# Shaping a minibinder for 8-oxo-dGTP diphosphatase

The target was 8-oxo-dGTP diphosphatase, an enzyme that breaks down an oxidized nucleotide before it can enter DNA.

Target sequence: MVARTPISVAALVRDGLVLLVHRHPSRRWYPDCWDLVGGHVESGELPHQAVSRECLEELGVRVHDPAPFPLTISDPNLEMHAFLVTRWDGEPVNAAPAEHDDLRWFRPSDLADLKLAHPASLSSILSAVQLATASPVRITHASQTPSTSPRRRSPGTPRSMR

The site was a helix carrying R53, L56 and E57, together with nearby loops that included G60, R62, D89, V93 and A95. A 69-residue minibinder lay against it with its second and third helices.

Starting binder: MTLEEEMREFFREFLRRFSGLSVPELFRAYKRFVRRFAKRVESDEEWDALYELQNVMVDLIMEKERAEQ

Folding the sequences together gives this model.
């Protein structure tokens, strides 16, 4: 009887591009390859909470409304919980350089050329990007983010739309 | 002590130690911050504080990293 390791991952999609991280060559598991951002679901954590924590920990962004999507992989030891994310606060940066040595936005057409941690997941990721671009209701302005103070500082008040 | 007060105390200690730590050590402190607090936040106010403080921490570390190559 073998328990599978629960993992949560996020496909962040913007303008038809998907964000991948390049796993540091020193990683014990799946080194030196491209992957979705994510990690272990911790004790006392639900998969959607884990994905939000991992996005904050590894990218410095607060994700909103992560939406489950099916992700096919061939590793029988992993229980994958994949989430499509189209809204977040902040700009993704590499906040975990010991774990990843690059971040990059990819066109779906470029994914097949990559060394992926889970090559069997390619079609699942492509389907998720296609779904994200076909959902215009989810493309509202960024005012839905819980912004308590503007980060931008300029002399005087911004005169634009609000 | 409230959760927000705990987070701000962590942040003040992070600032006090900042100049004496390397970039890898600072990223490890950042990881500890997120892992200690993210599972405990429940309110919008707590989430806003968590996000605000982590954003400043990441910005400071990234700025130091750029300056050191």
């Amino acid at each position: 009887m073998v328990a599978r390791t629960p993992i949560s991952v996020a496909a962040l999609v913007r303008d038809g591009l998907v964000l991948l991280v390049h796993r540091h060559p020193s990683r014990r598991w799946y080194p030196d390859c491209w992957d979705l951002v994510g990690g272990h679901v911790e004790s006392g954590e639900l998969p959607h909470q884990a994905v939000s924590r991992e996005c904050l920990e590894e990218l410095g962004v607060r994700v909103h409304d992560p939406a489950p999507f099916p992700l096919t992989i061939s590793d029988p030891n992993l229980e994958m919980h994949a989430f499509l994310v189209t809204r977040w606060d902040g700009e993704p940066v590499n906040a975990a350089p010991a774990e990843h040595d690059d971040l990059r936005w990819f066109r779906p057409s470029d994914l097949a050329d990559l060394k992926l941690a889970h090559p069997a997941s390619l079609s699942s990721i492509l389907s998720a990007v296609q779904l994200a671009t076909a959902s215009p209701v989810r493309i509202t302005h960024a005012s839905q983010t819980p912004s308590t103070s503007p980060r931008r500082r300029s002399p005087g008040t911004p005169r634009s739309m609000r | 002590m409230t959760l927000e007060e705990e987070m701000r105390e962590f942040f003040r200690e992070f600032l006090r130690r900042f100049s004496g730590l390397s970039v890898p050590e600072l990223f490890r402190a950042y990881k500890r911050f997120v892992r200690r607090f993210a599972k405990r936040v429940e309110s919008d106010e707590e989430w806003d504080a968590l996000y605000e403080l982590q954003n400043v921490m990441v910005d400071l570390i990234m700025e130091k990293e750029r300056a050191e190559q």

All structures and shifts in binding described here were computed, not measured. Each variant was made from the best design so far, called the parent, and compared with it.

## 1. Y51L

The binder's Y51, on helix 3, rested against the target's R62 and D89 and hydrogen-bonded to the backbone of G90. With leucine there, predicted binding was greatly reduced. L51 reached only R62, and salt bridges from binder K31 and D48 disappeared. Leucine probably could not cover this patch as a flat ring did.

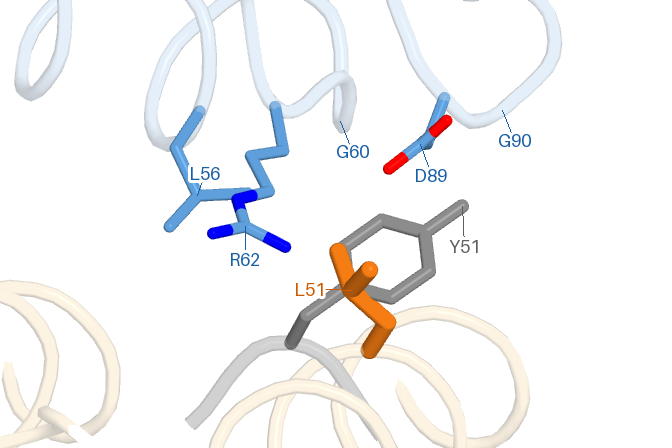
Y51L near target R62, D89 and G90, with the old side chain gray, the new one orange and target residues blue. Here and below, any dashes link polar atoms that lie close in one sampled model; the text counts only contacts that most of the models share.

## 2. V34F

V34, on the binder's helix 2, sat against target L56 and E57. The phenylalanine variant ranked far worse and could not be placed reliably on the target. The ring may have been too bulky for a spot where two helices met closely.

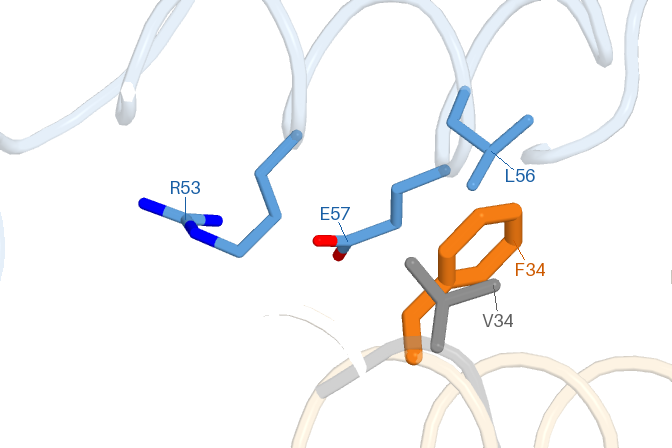
V34F laid onto the parent's pose, beside target R53, L56 and E57.

## 3. Y30D and A38E

Both changes put acids on helix 2. Binder Y30 had touched target E57 and hydrogen-bonded to the L56 backbone, while A38 lay against target R53. The pair was predicted to bind far worse, with no dependable binding mode. D30 may have repelled E57, or E38 crowded the interface, but their effects could not be separated.

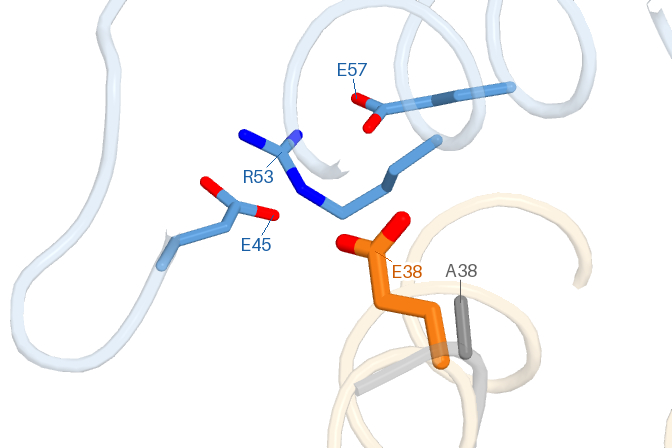
A38E laid onto the parent's pose, near target E45, R53 and E57.

## 4. V34N

Asparagine replaced the binder valine that contacted target L56 and E57. This variant was far inferior by the score, and its placement was uncertain. Asparagine is close to valine in size but polar, so together with V34F it suggested a need for something both compact and hydrophobic.

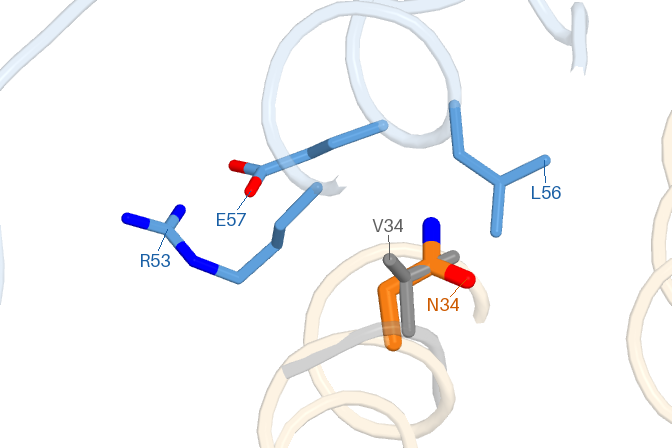
V34N laid onto the parent's pose, with target R53, L56 and E57.

## 5. K39Y

The binder's K39, on helix 2, leaned on target E45. Tyrosine was predicted to diminish binding sharply. Y39 made no consistent contact with the target. Losing a positive charge near an acidic residue may have mattered, though the contacts hardly explained so large a drop.

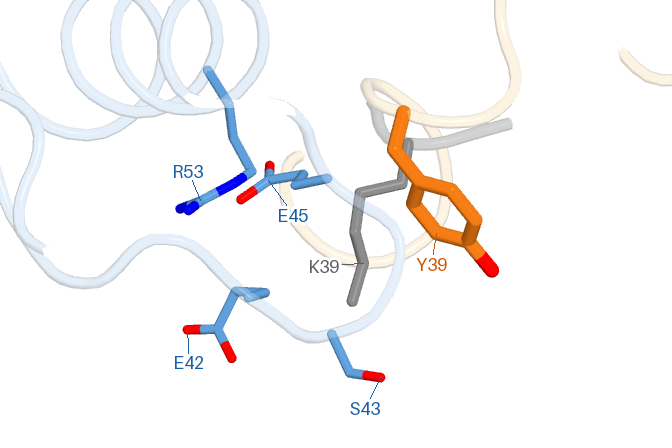
K39Y near target E42, S43, E45 and R53.

## 6. A38Q

Binder A38, which touched target R53, became glutamine. The design ranked far worse. Q38 reached L56 as well as R53, but the binder shifted, losing the salt bridges from its K31 to target E57 and its D48 to target R62. The longer side chain probably pushed the helices out of register.

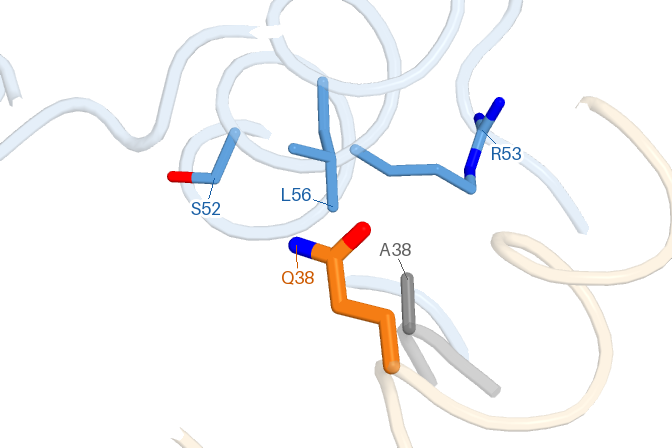
A38Q beside target S52, R53 and L56.

## 7. W47D

On helix 3, the binder's W47 lay against target R62. Aspartate improved predicted binding, and this variant became the parent. D47 formed a salt bridge with R62 and a hydrogen bond involving the backbone. Pairing with the arginine's charge apparently served better than covering it with a large ring.

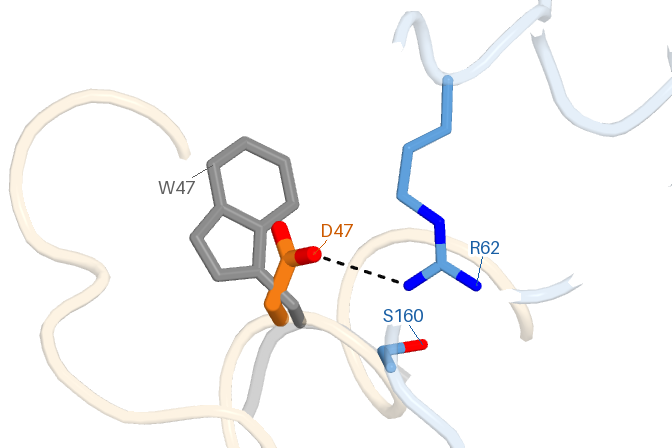
W47D with target R62 and S160.

## 8. Y51H

Histidine took the place of binder Y51, which contacted target R62, D89 and the G90 backbone. The result was inferior by the score. H51 still touched R62 and D89 but lacked the bond to G90, and binder K31 no longer nestled against target E57. A smaller, more polar ring seemed a poorer fit.

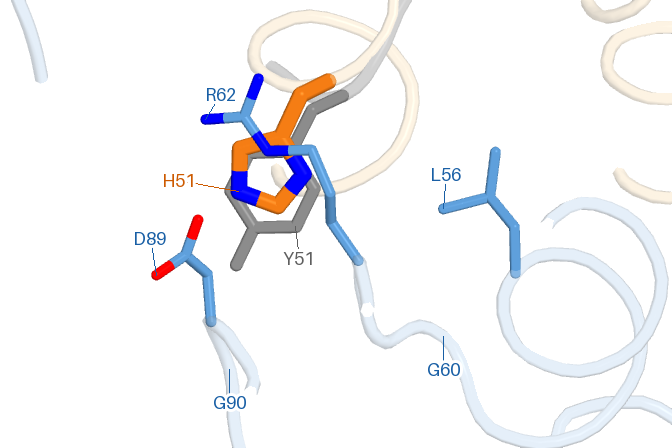
Y51H among target L56, G60, R62, D89 and G90.

## 9. L50F

L50, on the binder's helix 3, made a hydrophobic contact with target L56. With phenylalanine, the design was predicted to bind much worse. F50 still met L56, but the binder moved: its Y51 left target D89 and G90 for L56, and its D48 lost target R62. The extra bulk probably displaced the helix.

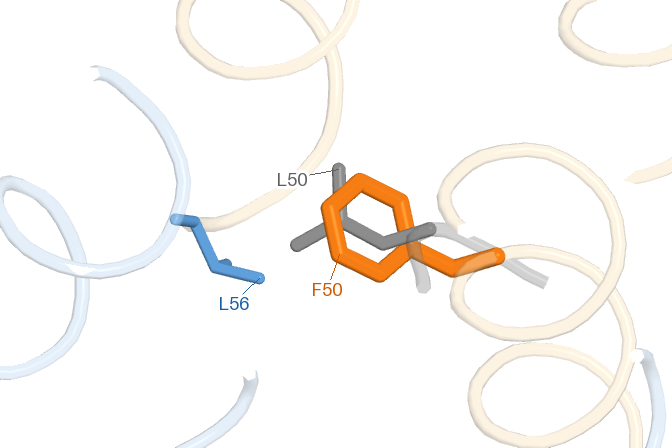
L50F against target L56.

## 10. Y51D and Q54F

Binder Y51 had contacted target R62, D89 and G90, while Q54, a turn along, touched L56 and G60 and bonded to the G60 backbone. Changing both greatly reduced predicted binding. D51 paired with R62 but sat near the like charge of D89, and F54 spread over L56 and G60 through R62. The binder shifted, separating its L50 from target L56. Either change could have been responsible.

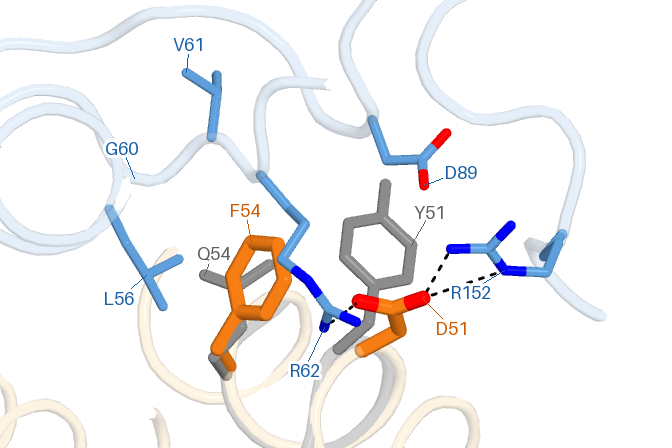
Y51D and Q54F near target L56, G60, V61, R62 and D89, with the parent laid onto the new pose.

## 11. Y51F

This change removed only the hydroxyl from binder Y51, the residue that lay on target R62 and D89 and bonded to G90. The variant ranked better and was carried forward. F51 gave up the hydrogen bond, kept R62 and D89, and added V61. Given the leucine and histidine results, a hydrophobic aromatic ring appeared to be what counted.

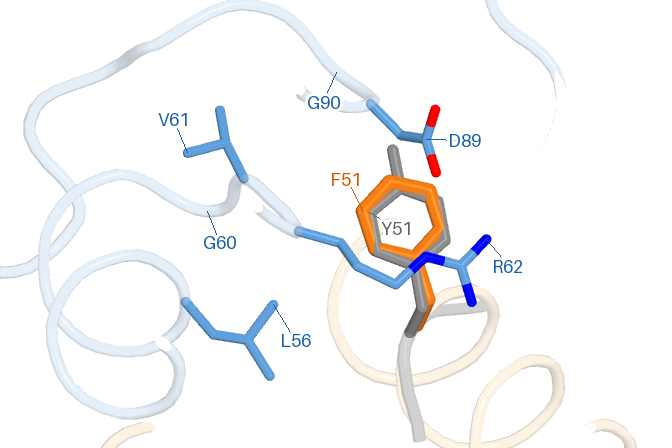
Y51F beside target V61, R62, D89 and G90.

## 12. Y30H and V58Y

In the parent, binder Y30 touched target E57 and A95 and bonded to the L56 backbone, while V58 on helix 3 touched A95. Together the changes were predicted to boost binding, and both were kept. H30 retained only E57, whereas Y58 stretched across V93, A95 and R153. The binder also shifted, and its D59 gained a salt bridge with target R153. The wider coverage may have helped, but neither change was tested alone.

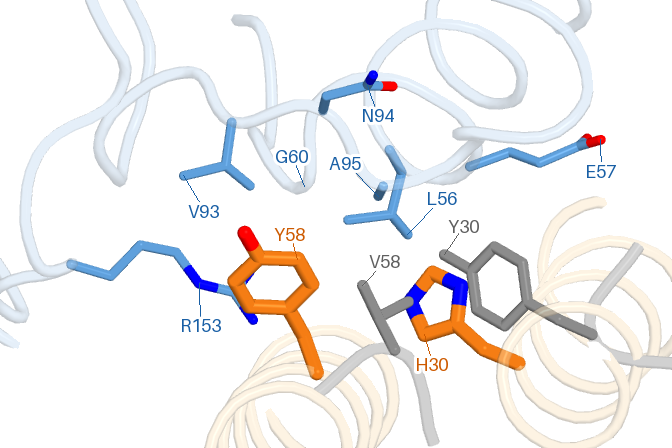
Y30H and V58Y with target L56, E57, V93, A95 and R153.

## 13. Q54W and D59E

Binder Q54 touched target L56 and bonded to the G60 backbone, and binder D59 paired with target R153. After both were replaced, predicted binding was essentially unchanged, so the parent stayed. In a shifted pose, W54 bonded to the L56 backbone and lay on L56, G60 and A95. E59 found no regular partner, and binder H30 left target E57. Gains and losses may have cancelled.

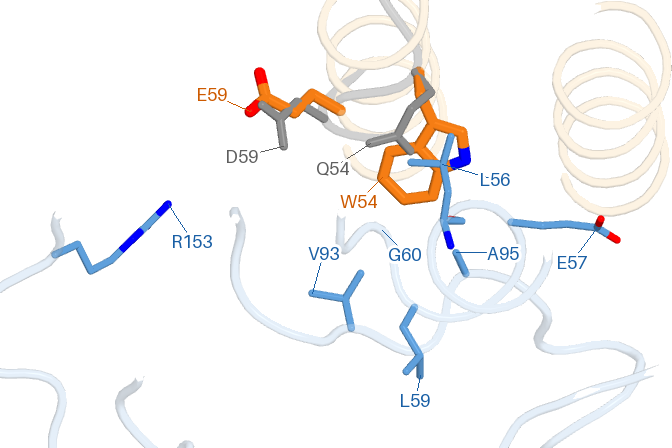
Q54W and D59E near target L56, G60, A95 and R153.

## 14. D47W and F51H

By now, binder D47 formed salt bridges with target R62 and R159, and F51 contacted target L56, V61, R62 and D89. The double variant ranked worse. W47 lay on S52, L56 and R62 without those charge pairs, while H51 lost V61 and bonded to the G60 backbone. The binder moved, and its D44 picked up target R62. The decline agreed with earlier results at both positions.

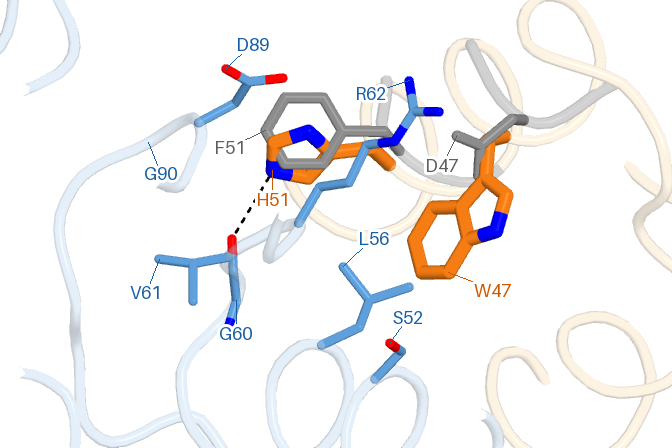
D47W and F51H among target S52, L56, G60, V61, R62 and D89.

## 15. N55W

The binder's N55, on helix 3, only grazed target G60 and R153. The tryptophan variant ranked about level with the parent and was not kept. W55 bonded to the G60 backbone and covered G60 and V93, but the binder shifted and its D59 lost target R153. The added surface seemed to bring no net benefit.

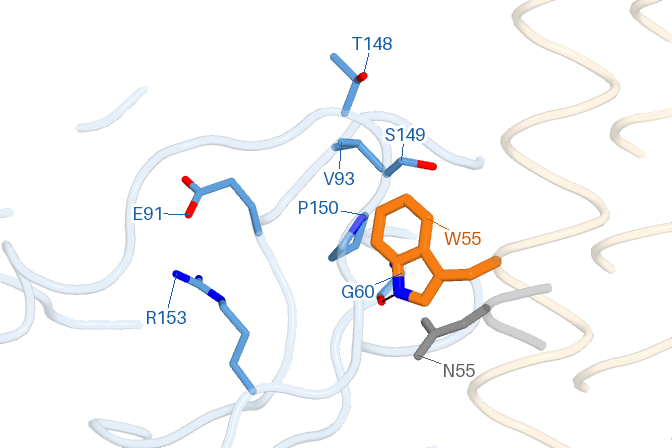
N55W near target G60, V93 and R153.

## 16. H30Y and F51E

Binder H30, which touched target E57, reverted to tyrosine, and glutamate replaced the F51 ring that lay on target L56, V61, R62 and D89. Predicted binding fell steeply, and no convincing pose emerged. Earlier parents had accommodated Y30, so an acid near D89 was the likelier cause, though it was not isolated.

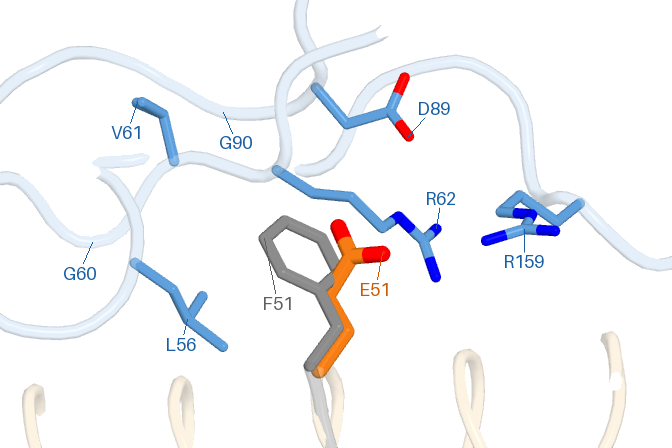
F51E laid onto the parent's pose, near target L56, V61, R62 and D89.

## 17. Y58I

Binder Y58 spanned target V93, A95 and R153. Isoleucine left predicted binding about the same, and the parent was retained. I58 touched only A95, and the shifted binder lost its K31 and D59 salt bridges to target E57 and R153. Renewed contacts, from binder Q54 to target G60 and binder M62 to target V93, may have compensated.

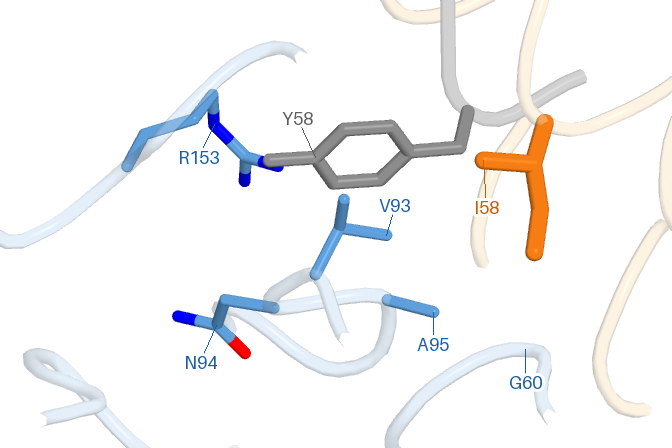
Y58I beside target V93, A95 and R153.

## 18. Y58F

Here binder Y58, lying on target V93, A95 and R153, lost its hydroxyl. The variant was predicted to bind far worse. F58 kept V93 and A95, but the pose moved and both it and binder D59 lost target R153. Since the isoleucine variant also lost R153 at no evident cost, the contacts did not explain this drop.

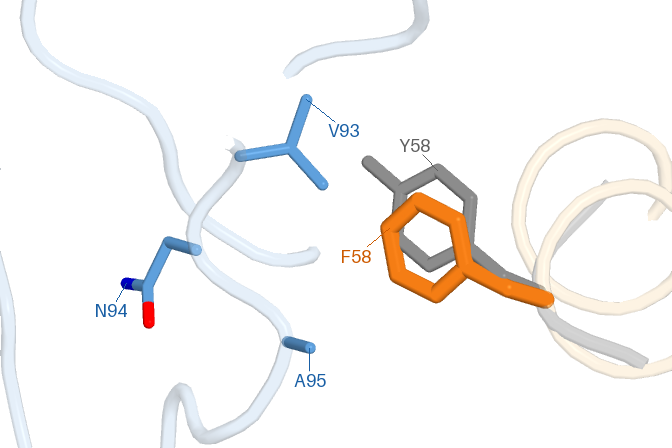
Y58F with target V93, N94 and A95, the parent laid onto the new pose.

## 19. R35E and Y58E

Binder R35, on helix 2, paired with target E42 and touched E57, despite the nearby like charge of R53. Binder Y58 covered target V93, A95 and R153. With glutamate at both positions, the design was far inferior by the score and had no reliable placement. E35 may have repelled the target's acids, and E58 may have suited the hydrophobic patch poorly, but neither could be singled out.

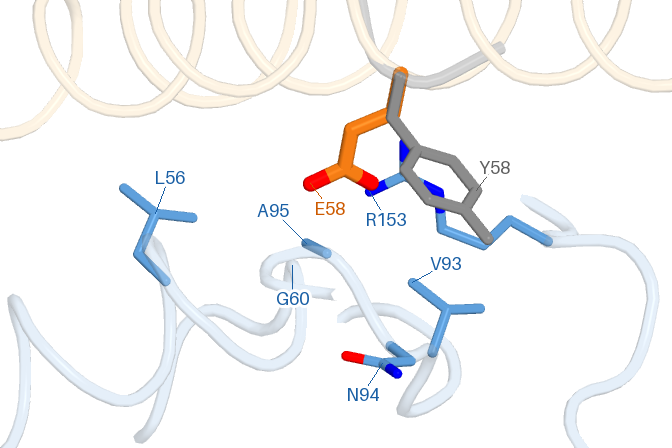
Y58E laid onto the parent's pose, near target V93, A95 and R153.

## What the target wants

The best design was variant 12, carrying Y30H, W47D, Y51F and V58Y. It ranked far better than the start, and its interface was modelled with confidence.

Final binder: MTLEEEMREFFREFLRRFSGLSVPELFRAHKRFVRRFAKRVESDEEDDALFELQNVMYDLIMEKERAEQ

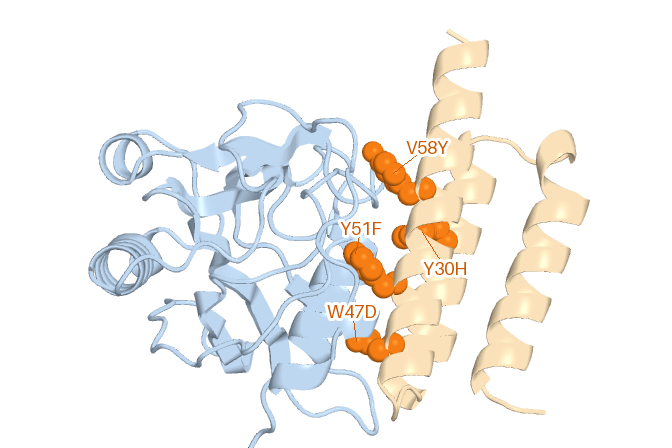
The final complex, with the target pale blue, the binder pale orange and side chains that differ from the start as orange spheres.

Against the target's helix, the predictions favored a close fit around R53, L56 and E57: a compact hydrophobic valine at binder position 34, alanine at 38 and leucine at 50. Binder K31 and R35 supplied positive charge for target E57, E99 and E42, and F27 covered target A95 and P97, though none of these was changed alone.

Around target R62, the predictions favored aspartate at binder position 47, alongside D48, and a hydrophobic aromatic ring at 51, with phenylalanine the best tried. Over target V93 and A95, tyrosine and isoleucine at binder position 58 ranked alike, both alongside H30.

The predictions argued against extra bulk at binder positions 34, 38 and 50, a polar residue at 34, tyrosine at 39, leucine or histidine at 51, and phenylalanine at 58. Acids at 51 also fared badly, although only in combination with other changes. Tryptophan at 54 or 55 added contacts without improving predicted binding, so matching the size and charge of each patch appeared to matter more than covering more surface.